Interviewer: The target is acylphosphatase from Burkholderiales: MNPGDKNEAIECRLVRLRGRVQGVGYRDACLHHARAKGITGWVRNRADGSVEAMLQGSRRELDAMCNWLRDGVPGAWVDALELTQVPPPFDRLDRFERLPSL

The starting binder is: EPLISREELIQAIENIIRNMKEDLEGKGRVLFSDIIDDLRELAEASGPAIRRELLEVADEHEELVRTIGDRREIVRKMVERAEEFLRKLKAQ

The two are predicted to dock like this:
């Protein structure tokens, strides 16, 4: 048993992505990648043209996810990634979902 | 009460139109299914009359994709229909 594998604190980040990120399959790419990496949270389009995501996972997982969000989605072009750390206490999410556009 | 304000909906439709026009200009390619999904989701966030009309726009976009072979013609017609909706929305 590897107890040390479970010492990393779970973080929660709210991310806003700006650029050519709507209408290009960004949300579904994010959904599939987050699920493959065990990251929980959600992603949605916002009326101002941005994509908003809530991400929960270890610091290392979320750093990798945010790096991927910047340039890993084919057909997208990310001009800015704005990150807000969500301080505890926060509700722990148990899956990653695509939420309706707002 | 609708989840999206009229002003937010106008902005969202303008963004969709801009993305499609950029596709026509060679500045990026839209994914038709993503556009259509977005329109349907915006409809669900809207009041009943707007919801009905916007679902019609989404259905018409889907029909264009299914029936027209030339991709650029599909995008042009999708823009035209979305602009028609936007004009009606702004006039209300």
């Amino acid at each position: 048993m590897n107890p040390g594998d479970k010492n990393e604190a779970i973080e929660c980040r709210l991310v806003r992505l700006r650029g050519r990120v709507q209408g290009v399959g960004y949300r579904d790419a994010c959904l599939h990648h987050a699920r493959a990496k065990g990251i929980t949270g959600w992603v949605r389009n916002r009326a101002d043209g941005s994509v908003e995501a809530m991400l929960q996972g270890s610091r290392r997982e979320l750093d990798a996810m945010c790096n991927w969000l910047r340039d890993g989605v084919p057909g997208a072009w990310v001009d800015a990634l704005e990150l807000t750390q969500v301080p505890p206490p926060f509700d722990r999410l148990d899956r990653f979902e695509r939420l309706p556009s707002l | 009460e609708p989840l999206i304000s009229r002003e937010e909906l106008i902005q969202a439709i303008e963004n969709i139109i801009r993305n499609m026009k950029e596709d026509l200009e060679g500045k990026g390619r839209v994914l038709f299914s993503d556009i259509i999904d977005d329109l349907r989701e915006l409809a669900e966030a809207s009041g009943p009359a707007i919801r009905r009309e916007l679902l019609e726009v989404a259905d018409e976009h889907e029909e264009l994709v299914r029936t027209i072979g030339d991709r650029r013609e599909i995008v042009r017609k999708m823009v035209e229909r979305a602009e028609e909706f936007l004009r009606k929305l702004k006039a209300q």

Designer: All structures and binding outcomes here are computed predictions, not measurements.

Interviewer: In the binder's loops, I4 grazes target L102, and R29 grazes target R20, G23 and V24. Does I4->P with R29->M reduce binding?

Designer: Yes, it reduces predicted binding. P4 settles against L102 and M29 only brushes V24, while binder G28 loses its backbone hydrogen bond to R20. The loops may shift, but neither substitution can be singled out.

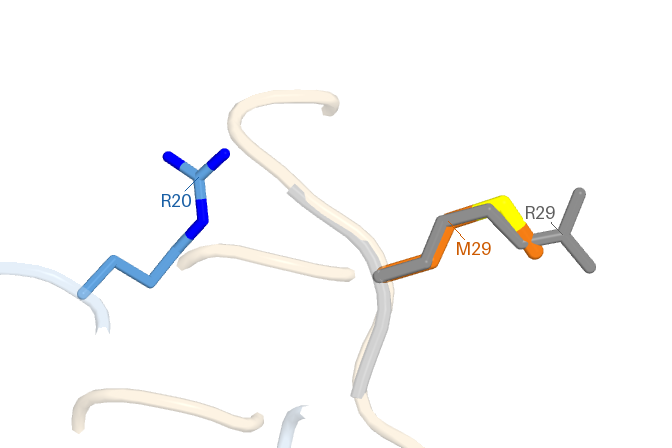
R29->M near target R20, with the old side chain gray, the new one orange and target residues blue. These views use one predicted model apiece and draw its polar contacts as dashes; the text goes by what most predictions agree on, which may be fewer bonds.

Interviewer: Binder Q11, in helix 1, rests on target A47 and D48. Up, down or flat: how does Q11->K affect binding?

Designer: Down, in the prediction. Lysine hardly meets either residue, and binder E8 also leaves A47, so lost packing probably explains it.

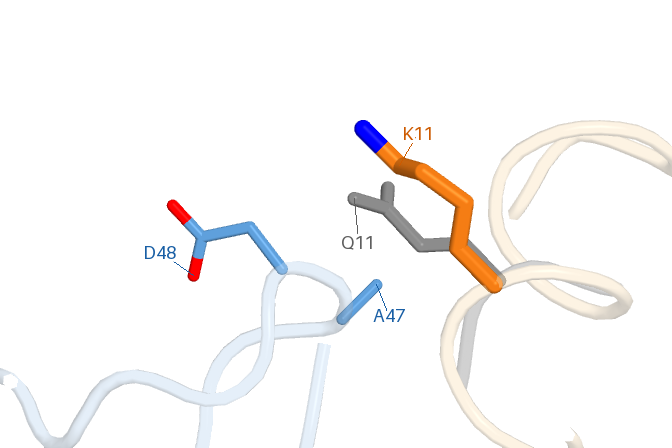
Q11->K beside target A47 and D48.

Interviewer: Binder loop residue L3 skims target L102. What's the verdict on L3->H?

Designer: Unfavorable: weaker predicted binding. Histidine finds no lasting contact, though losing so faint a touch hardly explains the result.

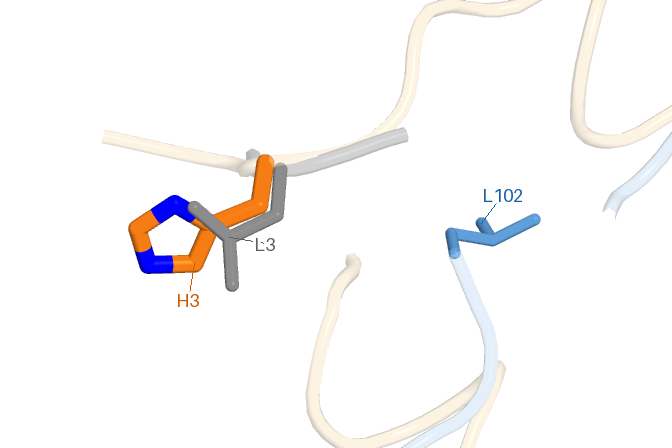
L3->H near target L102.

Interviewer: Binder D37, in helix 2, forms a salt bridge with target R98. Is the D37->N mutant a poorer binder than the incumbent?

Designer: Yes, far poorer, as modelled. Asparagine is similar in size but neutral, and scarcely contacts R98, which suggests the charge matters.

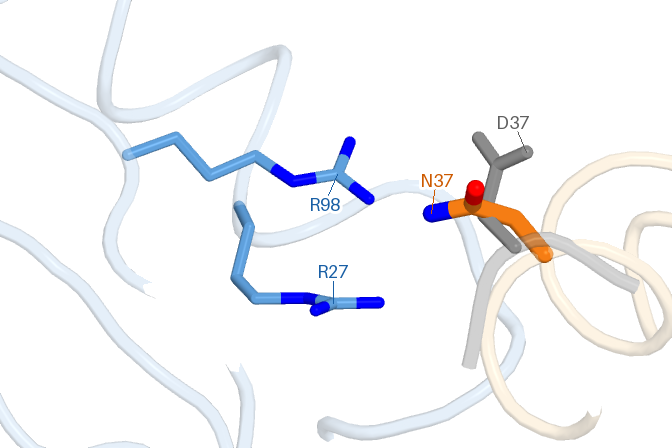
D37->N with target R27 and R98.

Interviewer: Binder E22, in helix 1, pairs with target R20, while I4 grazes target L102. Does I4->G with E22->S reduce binding?

Designer: Yes, sharply, and no reliable bound arrangement is predicted. Serine may be too short to engage R20, though glycine could also loosen its loop.

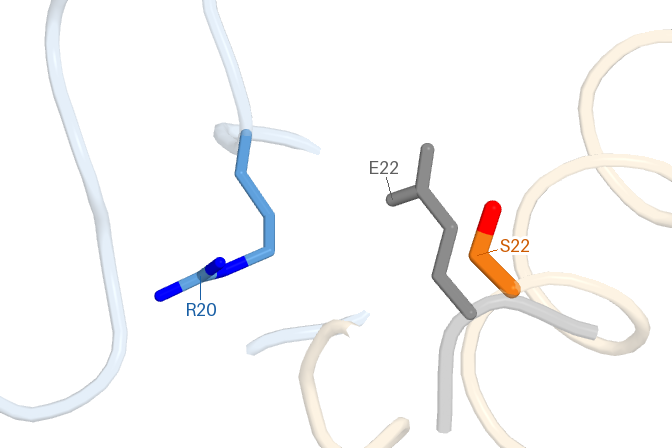
E22->S near target R20.

Interviewer: Binder N15, in helix 1, hydrogen-bonds to target A47's backbone. Up, down or flat for N15->V?

Designer: Up, by prediction, so this becomes the incumbent. Valine trades that bond for packing against target G49. Glycine has no side chain, which plausibly leaves room for a compact nonpolar neighbor.

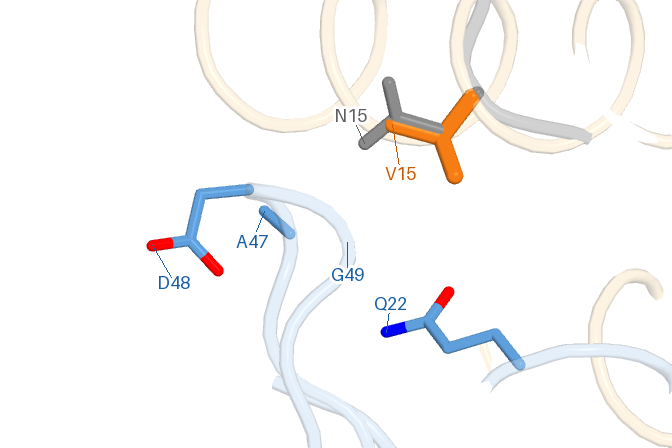
N15->V among target Q22, A47, D48 and G49.

Interviewer: Binder E22 pairs with target R20. E41, in helix 2, bridges target R27 and R98 and hydrogen-bonds to S101. What's the verdict on E22->R with E41->Y?

Designer: Strongly unfavorable: the prediction cannot place the binder with confidence. Both substitutions remove acids facing arginines, and R22 may repel R20, so either could be responsible.

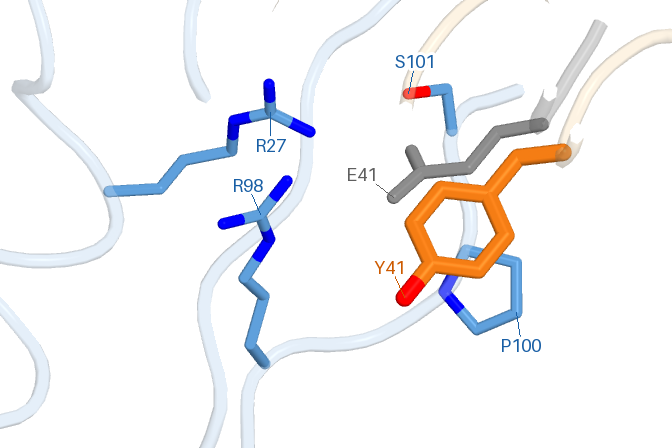
E41->Y with target R27, R98, P100 and S101.

Interviewer: Binder A12, in helix 1, touches target A47. D34, in helix 2, hydrogen-bonds to the target backbone at G23, V24 and G25 and pairs with R27. Is A12->F with D34->T poorer than the incumbent?

Designer: Yes, it is expected to be poorer. F12 spreads over target N45, R46, A47, S101 and L102, but T34 merely rests on G23. The added packing apparently cannot replace aspartate's polar bonds, though phenylalanine may carry its own cost.

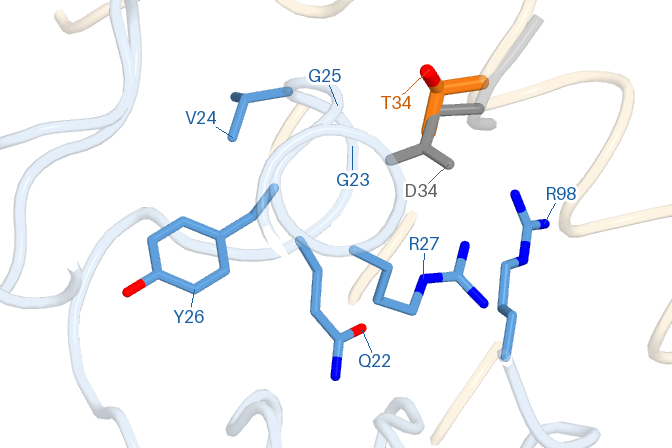
D34->T beside target Q22 through R27, and R98.

Interviewer: Binder E22 still pairs with target R20, while S33, in helix 2, has no stable target contact. Does E22->Y with S33->D reduce binding?

Designer: No, predicted binding increases, and both carry forward. Y22 lies against R20, D33 finds no steady partner, and binder I35, E41 and L42 gain packing. An aromatic ring can suit arginine's flat, charged group, but D33's charge might also help.

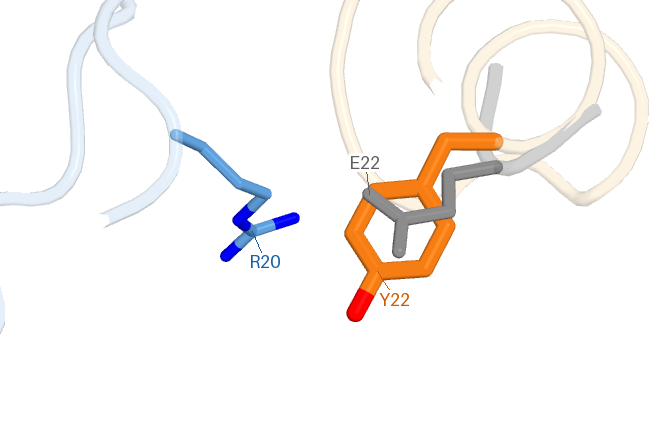
E22->Y beside target R20.

Interviewer: Binder loop residue L31 touches target V24 and bonds backbone to backbone with G23. D38, in helix 2, hydrogen-bonds to target N45 and S101. Up, down or flat for L31->N with D38->Q?

Designer: Up, as computed, giving a new incumbent. N31 keeps leucine's contacts and adds target G25. Q38 keeps N45 and exchanges S101 for target Q22, perhaps through its longer reach. Either could supply the gain.

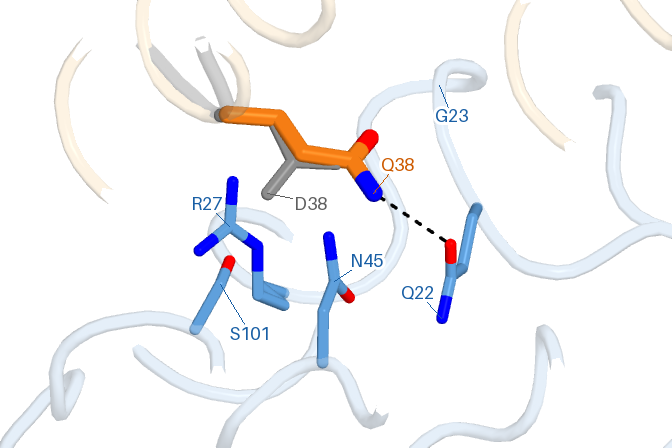
D38->Q among target Q22, G23, R27, N45 and S101.

Interviewer: Binder E8, in helix 1, leans on target A47, and E41 engages target R27, R98, P100 and S101. What's the verdict on E8->Y with E41->S?

Designer: Unfavorable: much weaker predicted binding, with no dependable placement. Short, neutral serine probably cannot replace glutamate's salt bridges, although Y8 may contribute.

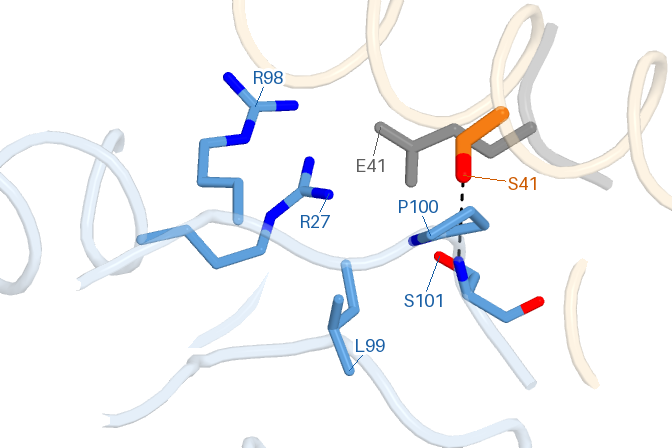
E41->S with target R27 and R98 through S101.

Interviewer: Binder A12 sits against target A47. Is the A12->G mutant poorer than the incumbent?

Designer: Yes, far poorer in the prediction. Glycine barely reaches A47, and binder Q38 swaps its bond with target N45 for one to G23's backbone. Removing the methyl group likely costs both packing and helix stability.

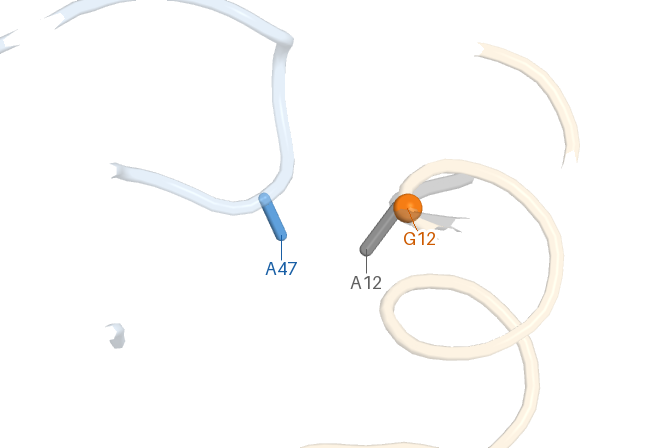
A12->G beside target A47.

Interviewer: Binder loop residue K27 bonds through its backbone to target R20, and D34 holds the target's G23 to G25 backbone and R27. Does K27->E with D34->E reduce binding?

Designer: Yes, modelled binding falls. Binder E27 adds a salt bridge to R20, and E34 pairs with target R27 and R98. However, E34 loses the backbone bonds and approaches the negatively charged target D28, which may outweigh those gains.

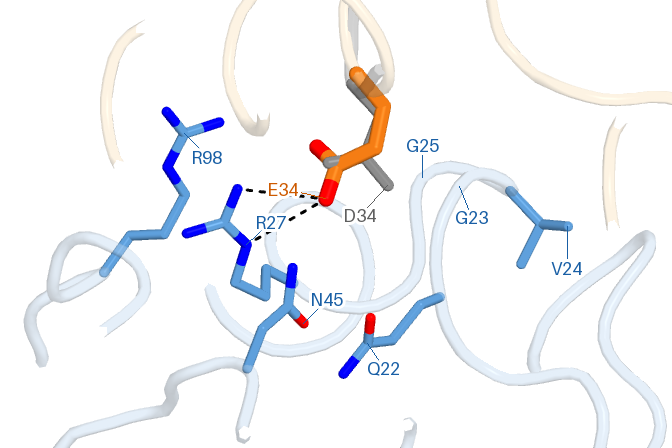
D34->E with target Q22 through G25, R27, N45 and R98.

Interviewer: Binder Q11 rests on target A47 and D48, and D34 grips the target's G23 to G25 loop. Up, down or flat for Q11->M with D34->Q?

Designer: Far down, with no convincing complex predicted. Losing aspartate's network is a plausible cause, but this pair cannot separate the two effects.

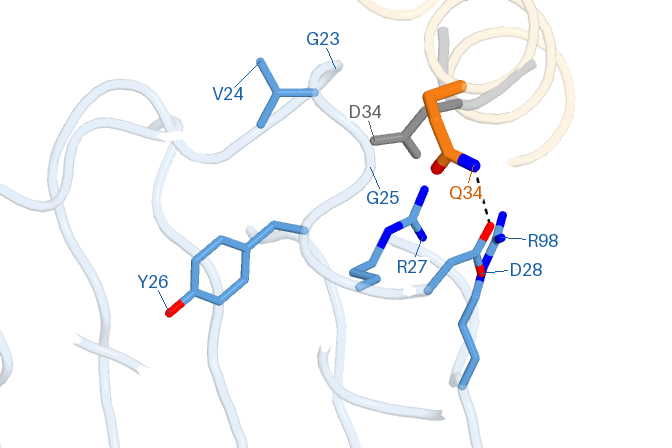
D34->Q near target G23 through D28, and R98.

Interviewer: What's the verdict on D34->Q alone, replacing the binder's aspartate against that loop and target R27?

Designer: Unfavorable: predicted binding is again much weaker and the placement uncertain. This substitution is thus damaging enough without Q11->M, probably because glutamine is both longer and uncharged.

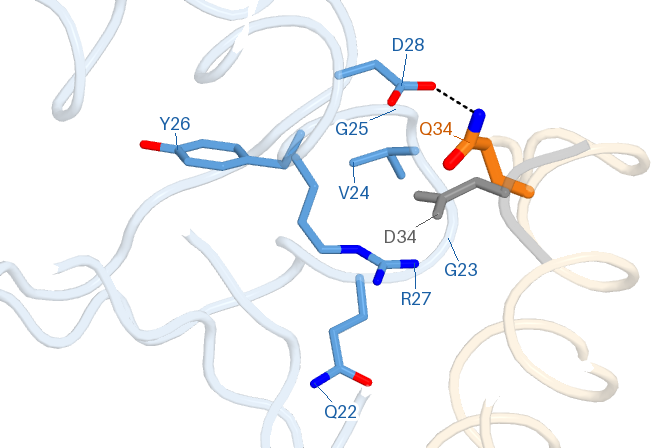
D34->Q near target Q22 through D28.

Interviewer: Binder D34 holds that same loop, and Q38 hydrogen-bonds to target Q22 and N45. Is D34->M with Q38->W poorer than the incumbent?

Designer: Yes, far poorer by prediction, without a trustworthy bound structure. Methionine cannot reproduce aspartate's polar bonds, and tryptophan may crowd the site.

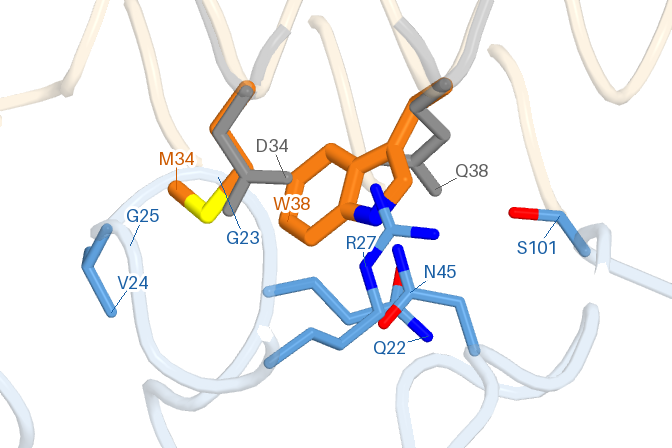
D34->M and Q38->W laid onto the incumbent's pose, with target Q22 through G25, R27, N45 and S101.

Interviewer: Binder I4 grazes target L102. E41 bridges target R27 and R98, touches P100, and bonds to S101's side chain and backbone. Does I4->V with E41->D reduce binding?

Designer: Yes, it reduces computed binding. V4 makes no persistent contact. D41 keeps the salt bridges but loses P100 and the bond to S101's backbone, suggesting that reach matters alongside charge, though valine may share the blame.

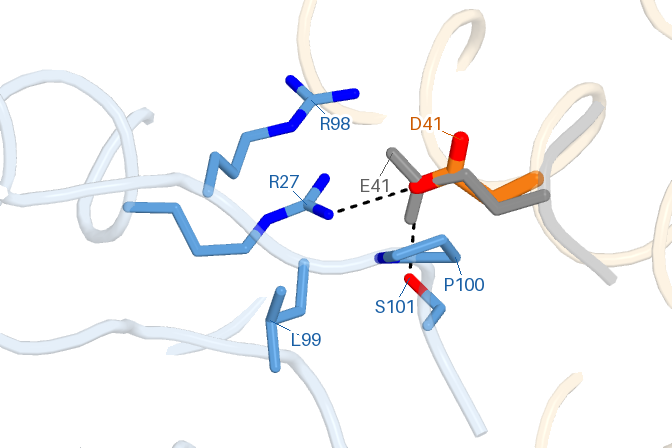
E41->D with target R27 and R98 through S101.

Interviewer: Which design comes out best?

Designer: The one carrying N15->V, E22->Y, L31->N, S33->D and D38->Q. It is predicted to bind far better than the start, with a confidently modelled interface.

Its sequence is: EPLISREELIQAIEVIIRNMKYDLEGKGRVNFDDIIDQLRELAEASGPAIRRELLEVADEHEELVRTIGDRREIVRKMVERAEEFLRKLKAQ

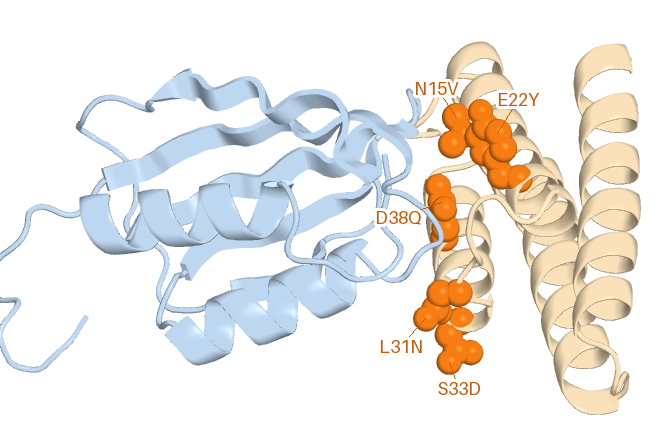
The final complex, with the target pale blue, the binder pale orange and side chains that differ from the start as orange spheres.

Interviewer: What does this target want from a binder?

Designer: The predictions favor acids on helix 2, matched in length to their sites: short D34 for the target's G23 to G25 backbone and R27, D37 for target R98, and longer E41 for both arginines and S101. Single substitutions support D34 and D37, while the case for E41 rests on paired changes.

On helix 1, they favor Q11 and A12 against target A47, and compact, nonpolar V15 against target G49. Aromatic Y22 at target R20, polar N31 along the G23 loop and Q38 at target Q22 and N45 also appear suitable, though each arrives with a second substitution.

They argue against neutralizing or resizing those helix 2 acids, and against lysine at binder position 11 or glycine at 12. Extra packing or salt bridges do not appear to compensate for losing D34's hydrogen bonds to the target backbone.